The target was Rpa43, a subunit of RNA polymerase I from Schizosaccharomyces pombe. Its binding site combined an exposed strand near the N-terminus with a neighbouring hydrophobic patch, bordered by charged residues.

Target sequence: MPDLSLYKQTVDLYLSIAPGHSRDPLNAIQEHMDSMILSKLPRINGIVLAYDNIRFLEKSAKVMYDSPFSFIWVRVDVLVFSPKKGDCLEGKINLVSPSHIGLLILGIFNASIPRKSIPKDWIFIEPDTTEEQGRWKTNDGNILEPGKDLEFVVDGIQREAGLTMVQGTLANS

Starting minibinder, 76 residues: GSLEIRRLSPNRLEVRFRADGGDVVLLFEIDEEEREEDRRPIRLRLIYITPNVSDALIAEAFEAAVNSREFREFLR

The predicted pose of the binder on its target:
Amino acid sequence: MPDLSLYKQTVDLYLSIAPGHSRDPLNAIQEHMDSMILSKLPRINGIVLAYDNIRFLEKSAKVMYDSPFSFIWVRVDVLVFSPKKGDCLEGKINLVSPSHIGLLILGIFNASIPRKSIPKDWIFIEPDTTEEQGRWKTNDGNILEPGKDLEFVVDGIQREAGLTMVQGTLANS
Amino acid sequence: GSLEIRRLSPNRLEVRFRADGGDVVLLFEIDEEEREEDRRPIRLRLIYITPNVSDALIAEAFEAAVNSREFREFLR
Repeated sequence: MPDLSLYKQTVDLYLSIAPGHSRDPLNAIQEHMDSMILSKLPRINGIVLAYDNIRFLEKSAKVMYDSPFSFIWVRVDVLVFSPKKGDCLEGKINLVSPSHIGLLILGIFNASIPRKSIPKDWIFIEPDTTEEQGRWKTNDGNILEPGKDLEFVVDGIQREAGLTMVQGTLANS
Repeated sequence: GSLEIRRLSPNRLEVRFRADGGDVVLLFEIDEEEREEDRRPIRLRLIYITPNVSDALIAEAFEAAVNSREFREFLR
């Protein structure tokens, strides 16, 4: 079963308000928050899933000299998926290659185990046809292939090719 | 699909999602001891998922749950 690490936390964000939203700044902020769903932001340690309770921390937005945008501090509660380094998670393999193993946690969260994090004594077995992805064979003889569940240890979260990925490791397993 | 949400206790929320692919029950649990500290993260765990249901259905159920009004109130 998954050990899903979700956290509700309150964050302060400095967000822009376009001139077209000057009469409805809350809607502008809601659009910002909507755009952050399923994204990792630099100051939010995790993947944003939902938000609530938007509060303005200033009476008025700050107008920048050379910009049609105004800016305001907001406080917002966010729900984040925030696996920490060292957490043990389980995913279902959906990609097997000599360079990495790709997984989905609960069918939602992308995870990747790069080659450097795959034990050196495990063997990649080439596919028989171009329509197959191949397999990894563990030192115990277990076969890792698409559709199989795999436990891994979290190494971090990063963006790869426009996707937010949980980075995992199988080293020392 | 339809969503039925029931608060089982101050720290447990049951979410039932019904769709063409079947029914999914999700059970969420909050660590209550940290609920009263204003700026600390509150940990939420998904402690039960209906077995033998497709990942697509689980993902749909989870998204519906976390975006619901009842879930937001549960976290407040």

The binder's fourth strand paired with the target's backbone at Leu6 and Lys8. Its first helix lay across target Leu49, Leu79 and Ile108, and its C-terminal end reached target Asp52. All structures and binding changes here were computed, not measured.

## Mutant 1: positions 40 and 58

The binder mutations were arginine 40 to lysine and isoleucine 58 to valine. The old residues grazed target Lys8 and Leu106, respectively. The model predicted essentially unaltered binding, so the starting design stayed. Val58 rested against Leu106, while Lys40 found no lasting partner.

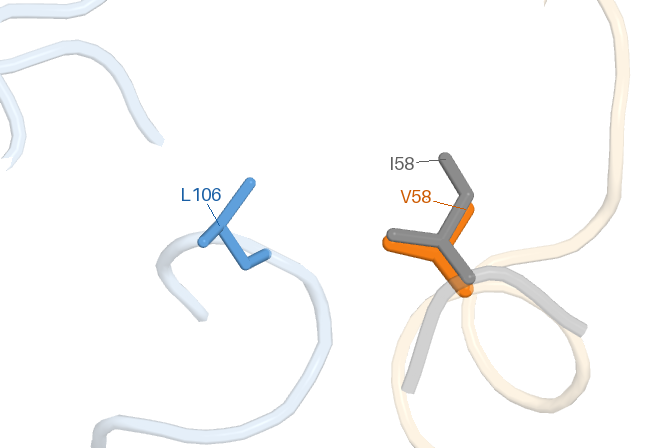
Isoleucine 58 to valine near target Leu106, with the old side chain gray, the new one orange and the target blue. The close-ups each come from a single predicted structure, whose polar contacts are dashed; only those that persist from model to model count as bonds in the text.

## Mutant 2: position 55

Aspartate 55, which lay against target Lys92 and Gly107, was changed to glutamate. In silico, this looked like a wash and was not kept. Glu55 had the same charge and partners, which probably made its extra length unimportant.

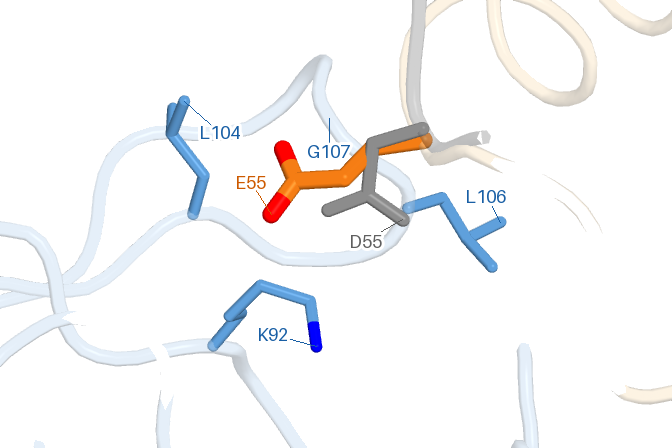
Aspartate 55 to glutamate, with target Lys92 and Gly107.

## Mutant 3: positions 26 and 43

This mutant combined leucine 26 to tyrosine with arginine 43 to leucine. Leu26 had no persistent target contact, and Arg43 leaned on target Tyr7. The computed verdict was strongly destabilizing for binding. No reliable bound arrangement emerged, so contacts could not show which mutation was responsible.

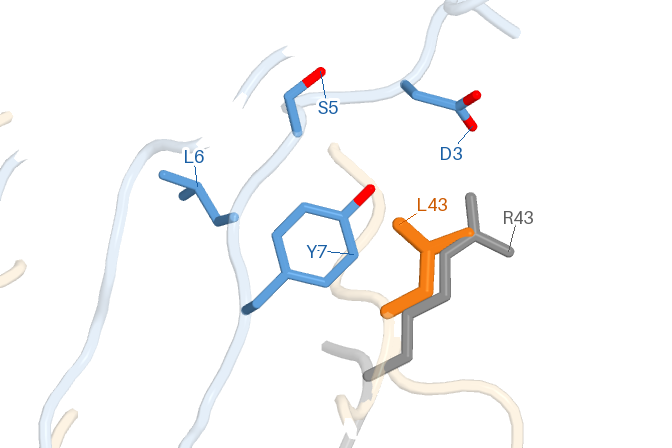
Arginine 43 to leucine, with target Asp3 and Tyr7.

## Mutant 4: positions 44 and 59

Next came leucine 44 to tryptophan and alanine 59 to methionine. Leu44 met target Leu6 through packing and a backbone hydrogen bond, while Ala59 sat against target Gly107 and Ile108. The model predicted severely impaired binding and could not place the binder with confidence. Either larger side chain may have crowded the interface.

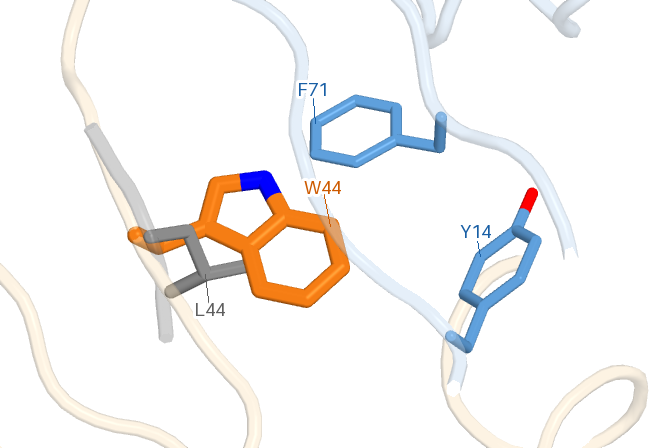
Leucine 44 to tryptophan, with the old binder overlaid on the new pose and target Tyr14 and Phe71 drawn.

## Mutant 5: positions 44 and 55

Leucine 44 to isoleucine altered the partner of target Leu6, and aspartate 55 to isoleucine altered that of target Lys92 and Gly107. Computationally, the pair looked like a large downgrade, with no dependable complex. Branching near the backbone at 44, or losing the charge beside Lys92, could have been responsible.

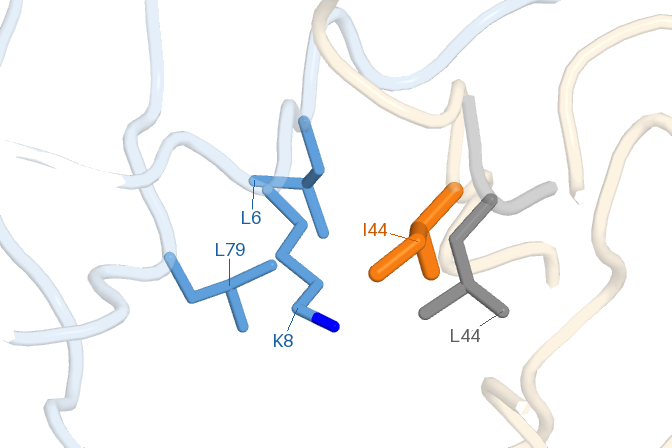
Leucine 44 to isoleucine, with target Leu6, Lys8 and Leu79.

## Mutant 6: positions 39 and 59

The mutations were arginine 39 to tyrosine and alanine 59 to glycine. Arg39 formed a salt bridge with target Asp12, though it lay near the positive target Arg75; Ala59 touched target Gly107 and Ile108. The predicted verdict was destabilizing for binding. Tyr39 held no regular contact and Gly59 only skimmed the target, so both losses plausibly contributed.

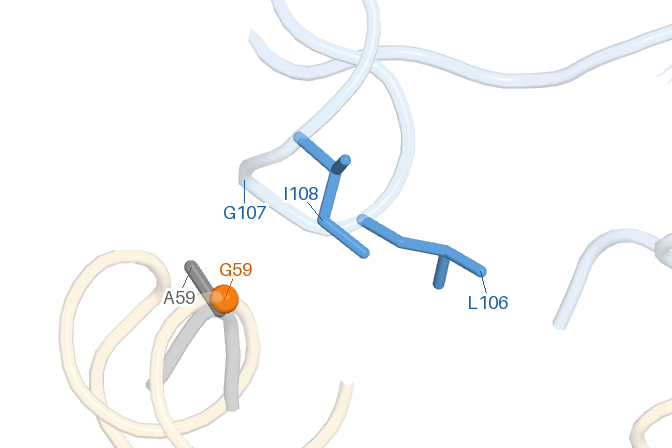
Alanine 59 to glycine, with target Leu106, Gly107 and Ile108.

## Mutant 7: positions 41 and 43

Proline 41 to glutamate accompanied arginine 43 to lysine. Both old residues touched target Tyr7, and Pro41 also met target Gln9. The model predicted improved binding, making this the best design so far. Glu41 retained Gln9, and Lys43 retained Tyr7. Proline lacks a backbone NH and fits strands poorly, so removing it may have helped, although neither mutation was tested alone.

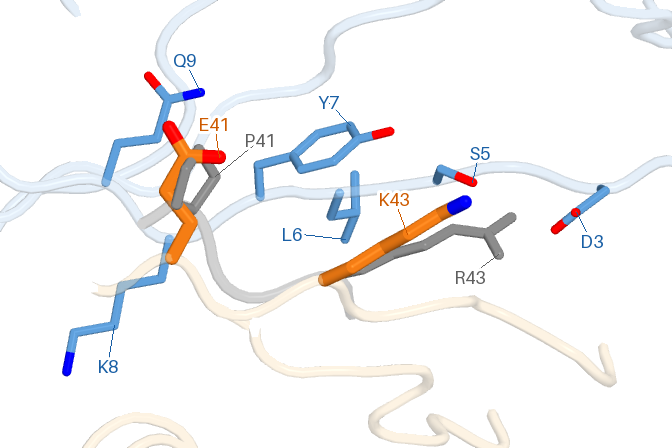
Proline 41 to glutamate and arginine 43 to lysine, with target Tyr7 and Gln9.

## Mutant 8: positions 43 and 59

On that new background came lysine 43 to leucine, beside target Tyr7, and alanine 59 to glycine, beside target Gly107 and Ile108. In silico, this looked like a major downgrade, and the binder's placement was uncertain. Both mutants carrying Leu43 had now fared very badly, suggesting that leucine suited this position poorly, though each included a second mutation.

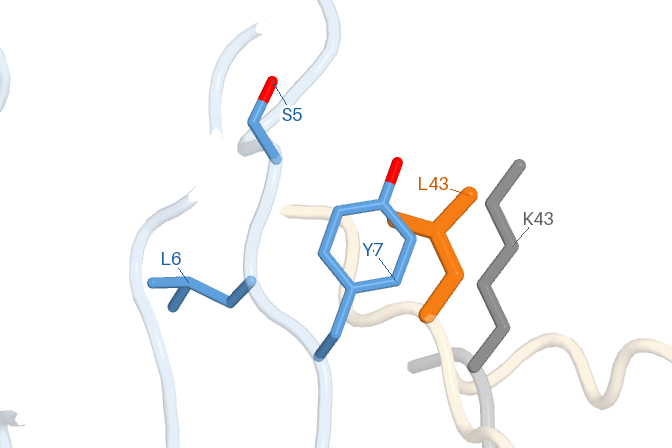
Lysine 43 to leucine, with target Ser5, Leu6 and Tyr7.

## Mutant 9: positions 43 and 58

Lysine 43 to arginine was paired with isoleucine 58 to valine. The old residues contacted target Tyr7 and Leu106, respectively. The modelled effect on binding was strongly destabilizing. Both contacts survived, and Arg43 gained a salt bridge with target Asp3. However, binder Arg45 lost its own bridge to Asp3, and binder Leu46 lost its backbone hydrogen bond with target Leu4. Competition for Asp3 may have loosened the strand pairing.

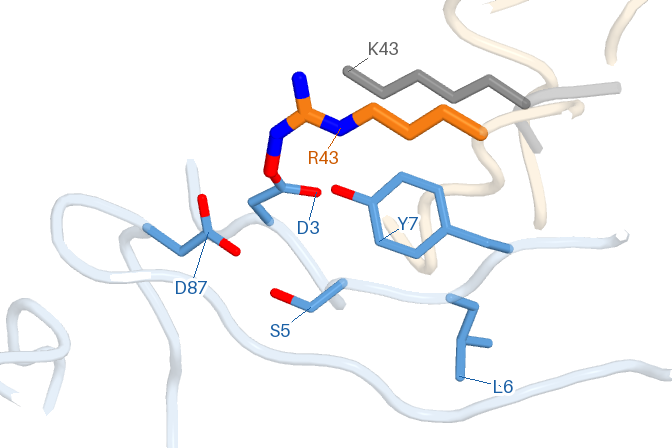
Lysine 43 to arginine, with target Asp3 and Tyr7.

## Mutant 10: positions 58 and 63

Here isoleucine 58 to valine came with glutamate 63 to leucine. Ile58 rested on target Leu106, while Glu63 only brushed target Ile108. Predicted binding improved, and this became the best design so far. Val58 kept Leu106, Leu63 settled against Ile108, and binder Asp38 gained contacts with target Arg55. A nonpolar residue at 63 plausibly suited the hydrophobic patch, but the gain belonged to the pair.

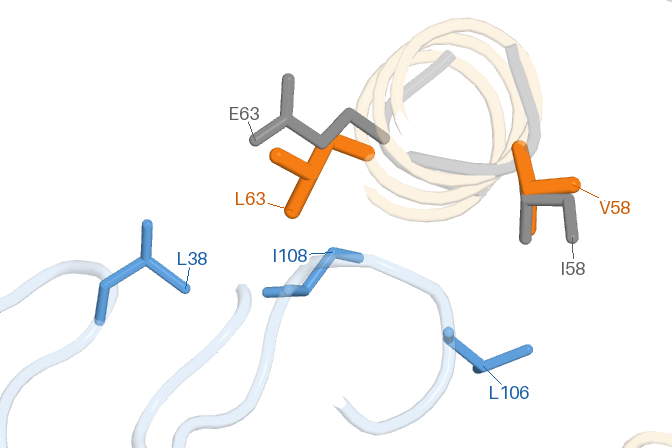
Isoleucine 58 to valine and glutamate 63 to leucine, with target Leu38, Leu106 and Ile108.

## Mutant 11: positions 59 and 72

This mutant took alanine 59 to asparagine and arginine 72 to glutamate. Ala59 adjoined target Gly107 and Ile108, and Arg72 lay against target Asp52. Checked computationally, it looked like a steep downgrade, without a trustworthy bound structure. Asparagine may have been too large or polar, and glutamate may have repelled Asp52.

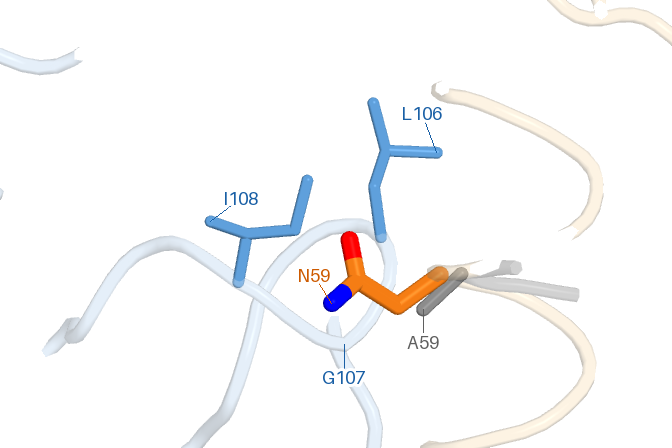
Alanine 59 to asparagine, with target Leu106, Gly107 and Ile108.

## Mutant 12: position 40

Arginine 40 to lysine was now tried alone. Arg40 made backbone hydrogen bonds with target Thr10 but sat near the positive target Lys8. The computed verdict was slightly stabilizing for binding, and the mutation was carried forward. Lys40 kept one bond to Thr10 and no longer had its charge close to Lys8. Reduced repulsion may have helped here, whereas in mutant 1 the arginine being replaced had scarcely reached Lys8.

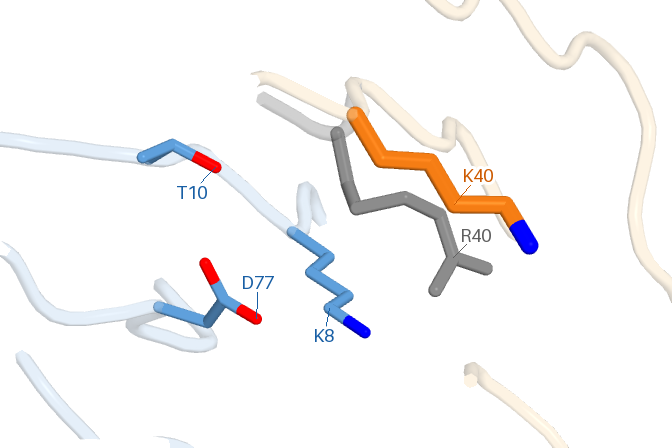
Arginine 40 to lysine, with target Lys8, Thr10 and Asp77.

## Mutant 13: positions 28 and 76

The mutations were phenylalanine 28 to asparagine and arginine 76 to tyrosine. Phe28 lightly touched target Leu6, and Arg76 formed a salt bridge with target Asp52. The model predicted greatly impaired binding. Asn28 grazed target Leu4, Tyr76 lay against target Lys8, and binder Asp38 lost its bridges to target Arg55 and Arg75. Lost charge pairs or disturbed packing within the binder could have explained the drop.

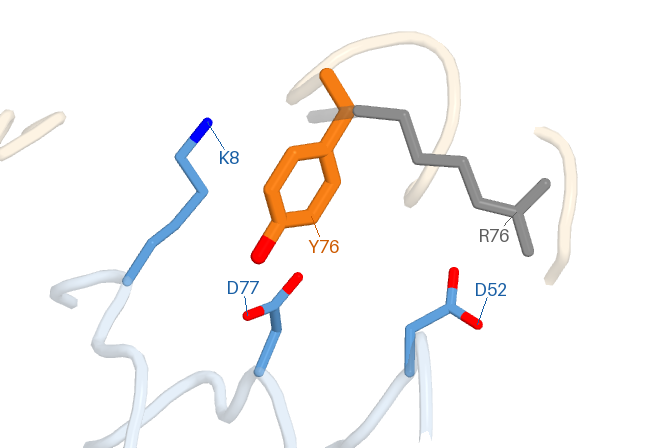
Arginine 76 to tyrosine, with target Lys8, Asp52 and Asp77.

## Mutant 14: position 41

Glutamate 41, by now in marginal contact with target Lys8, was changed to asparagine. In silico, it looked like an even trade, so Glu41 stayed. Asn41 hydrogen-bonded to the backbone of target Thr10. A negative charge was apparently unnecessary here.

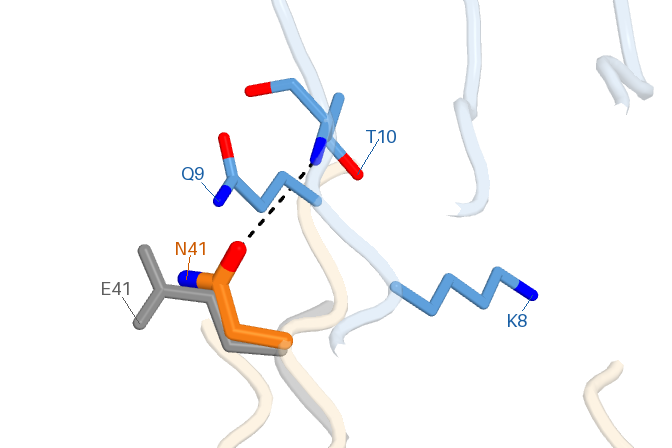
Glutamate 41 to asparagine, with target Lys8, Gln9 and Thr10.

## Mutant 15: positions 62 and 66

Phenylalanine 62 to tryptophan was combined with valine 66 to asparagine. Phe62 nestled among target Leu6, Leu49, Leu106, Ile108 and Phe109, and Val66 covered target Leu79. The predicted verdict was heavily destabilizing for binding, and no convincing complex formed. Tryptophan may have overfilled the site, or asparagine may have mismatched its nonpolar neighbour.

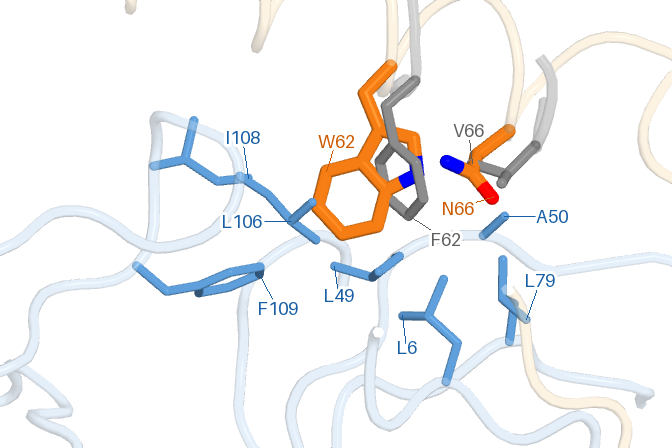
Phenylalanine 62 to tryptophan and valine 66 to asparagine, with target Leu6, Leu49, Leu79 and Ile108.

## What the target wanted

Mutant 12 was the best overall, with predicted binding far better than the start. It carried five substituted residues: Lys40, Glu41, Lys43, Val58 and Leu63.

Final sequence: GSLEIRRLSPNRLEVRFRADGGDVVLLFEIDEEEREEDRKEIKLRLIYITPNVSDALVAEAFLAAVNSREFREFLR

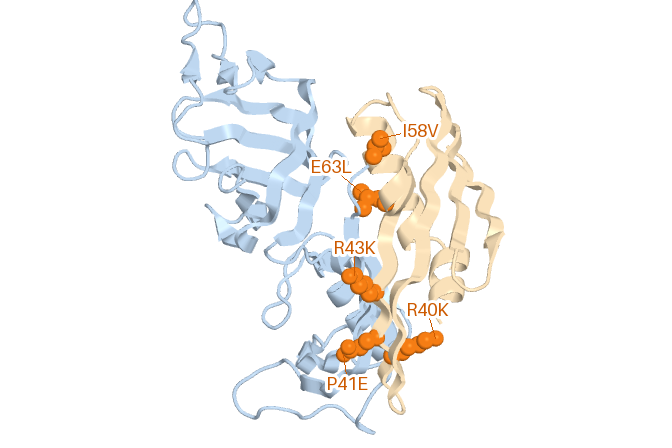
The final complex, with the target pale blue, the binder pale orange and side chains that differ from the start as orange spheres.

The predictions favored a binder strand whose Ile42, Leu44 and Leu46 paired with the backbone of target Lys8, Leu6 and Leu4. That strand did best with lysines at 40 and 43 and a polar residue at 41. On the first helix, they favored a nonpolar face: small Ala59 against target Gly107, aromatic Phe62 in the hydrophobic patch, and aliphatic Val58, Leu63 and Val66 around them. At the rim, binder Asp38 paired with target Arg55 and Arg75, binder Arg39 with target Asp12, and binder Arg76 with target Asp52.

The warnings all came from double mutants and so remained tentative for individual positions. The predictions argued against leucine at 43, replacing Leu44 or Ala59, adding bulk at 62 or polarity at 28 and 66, and removing the arginines that faced target Asp12 and Asp52.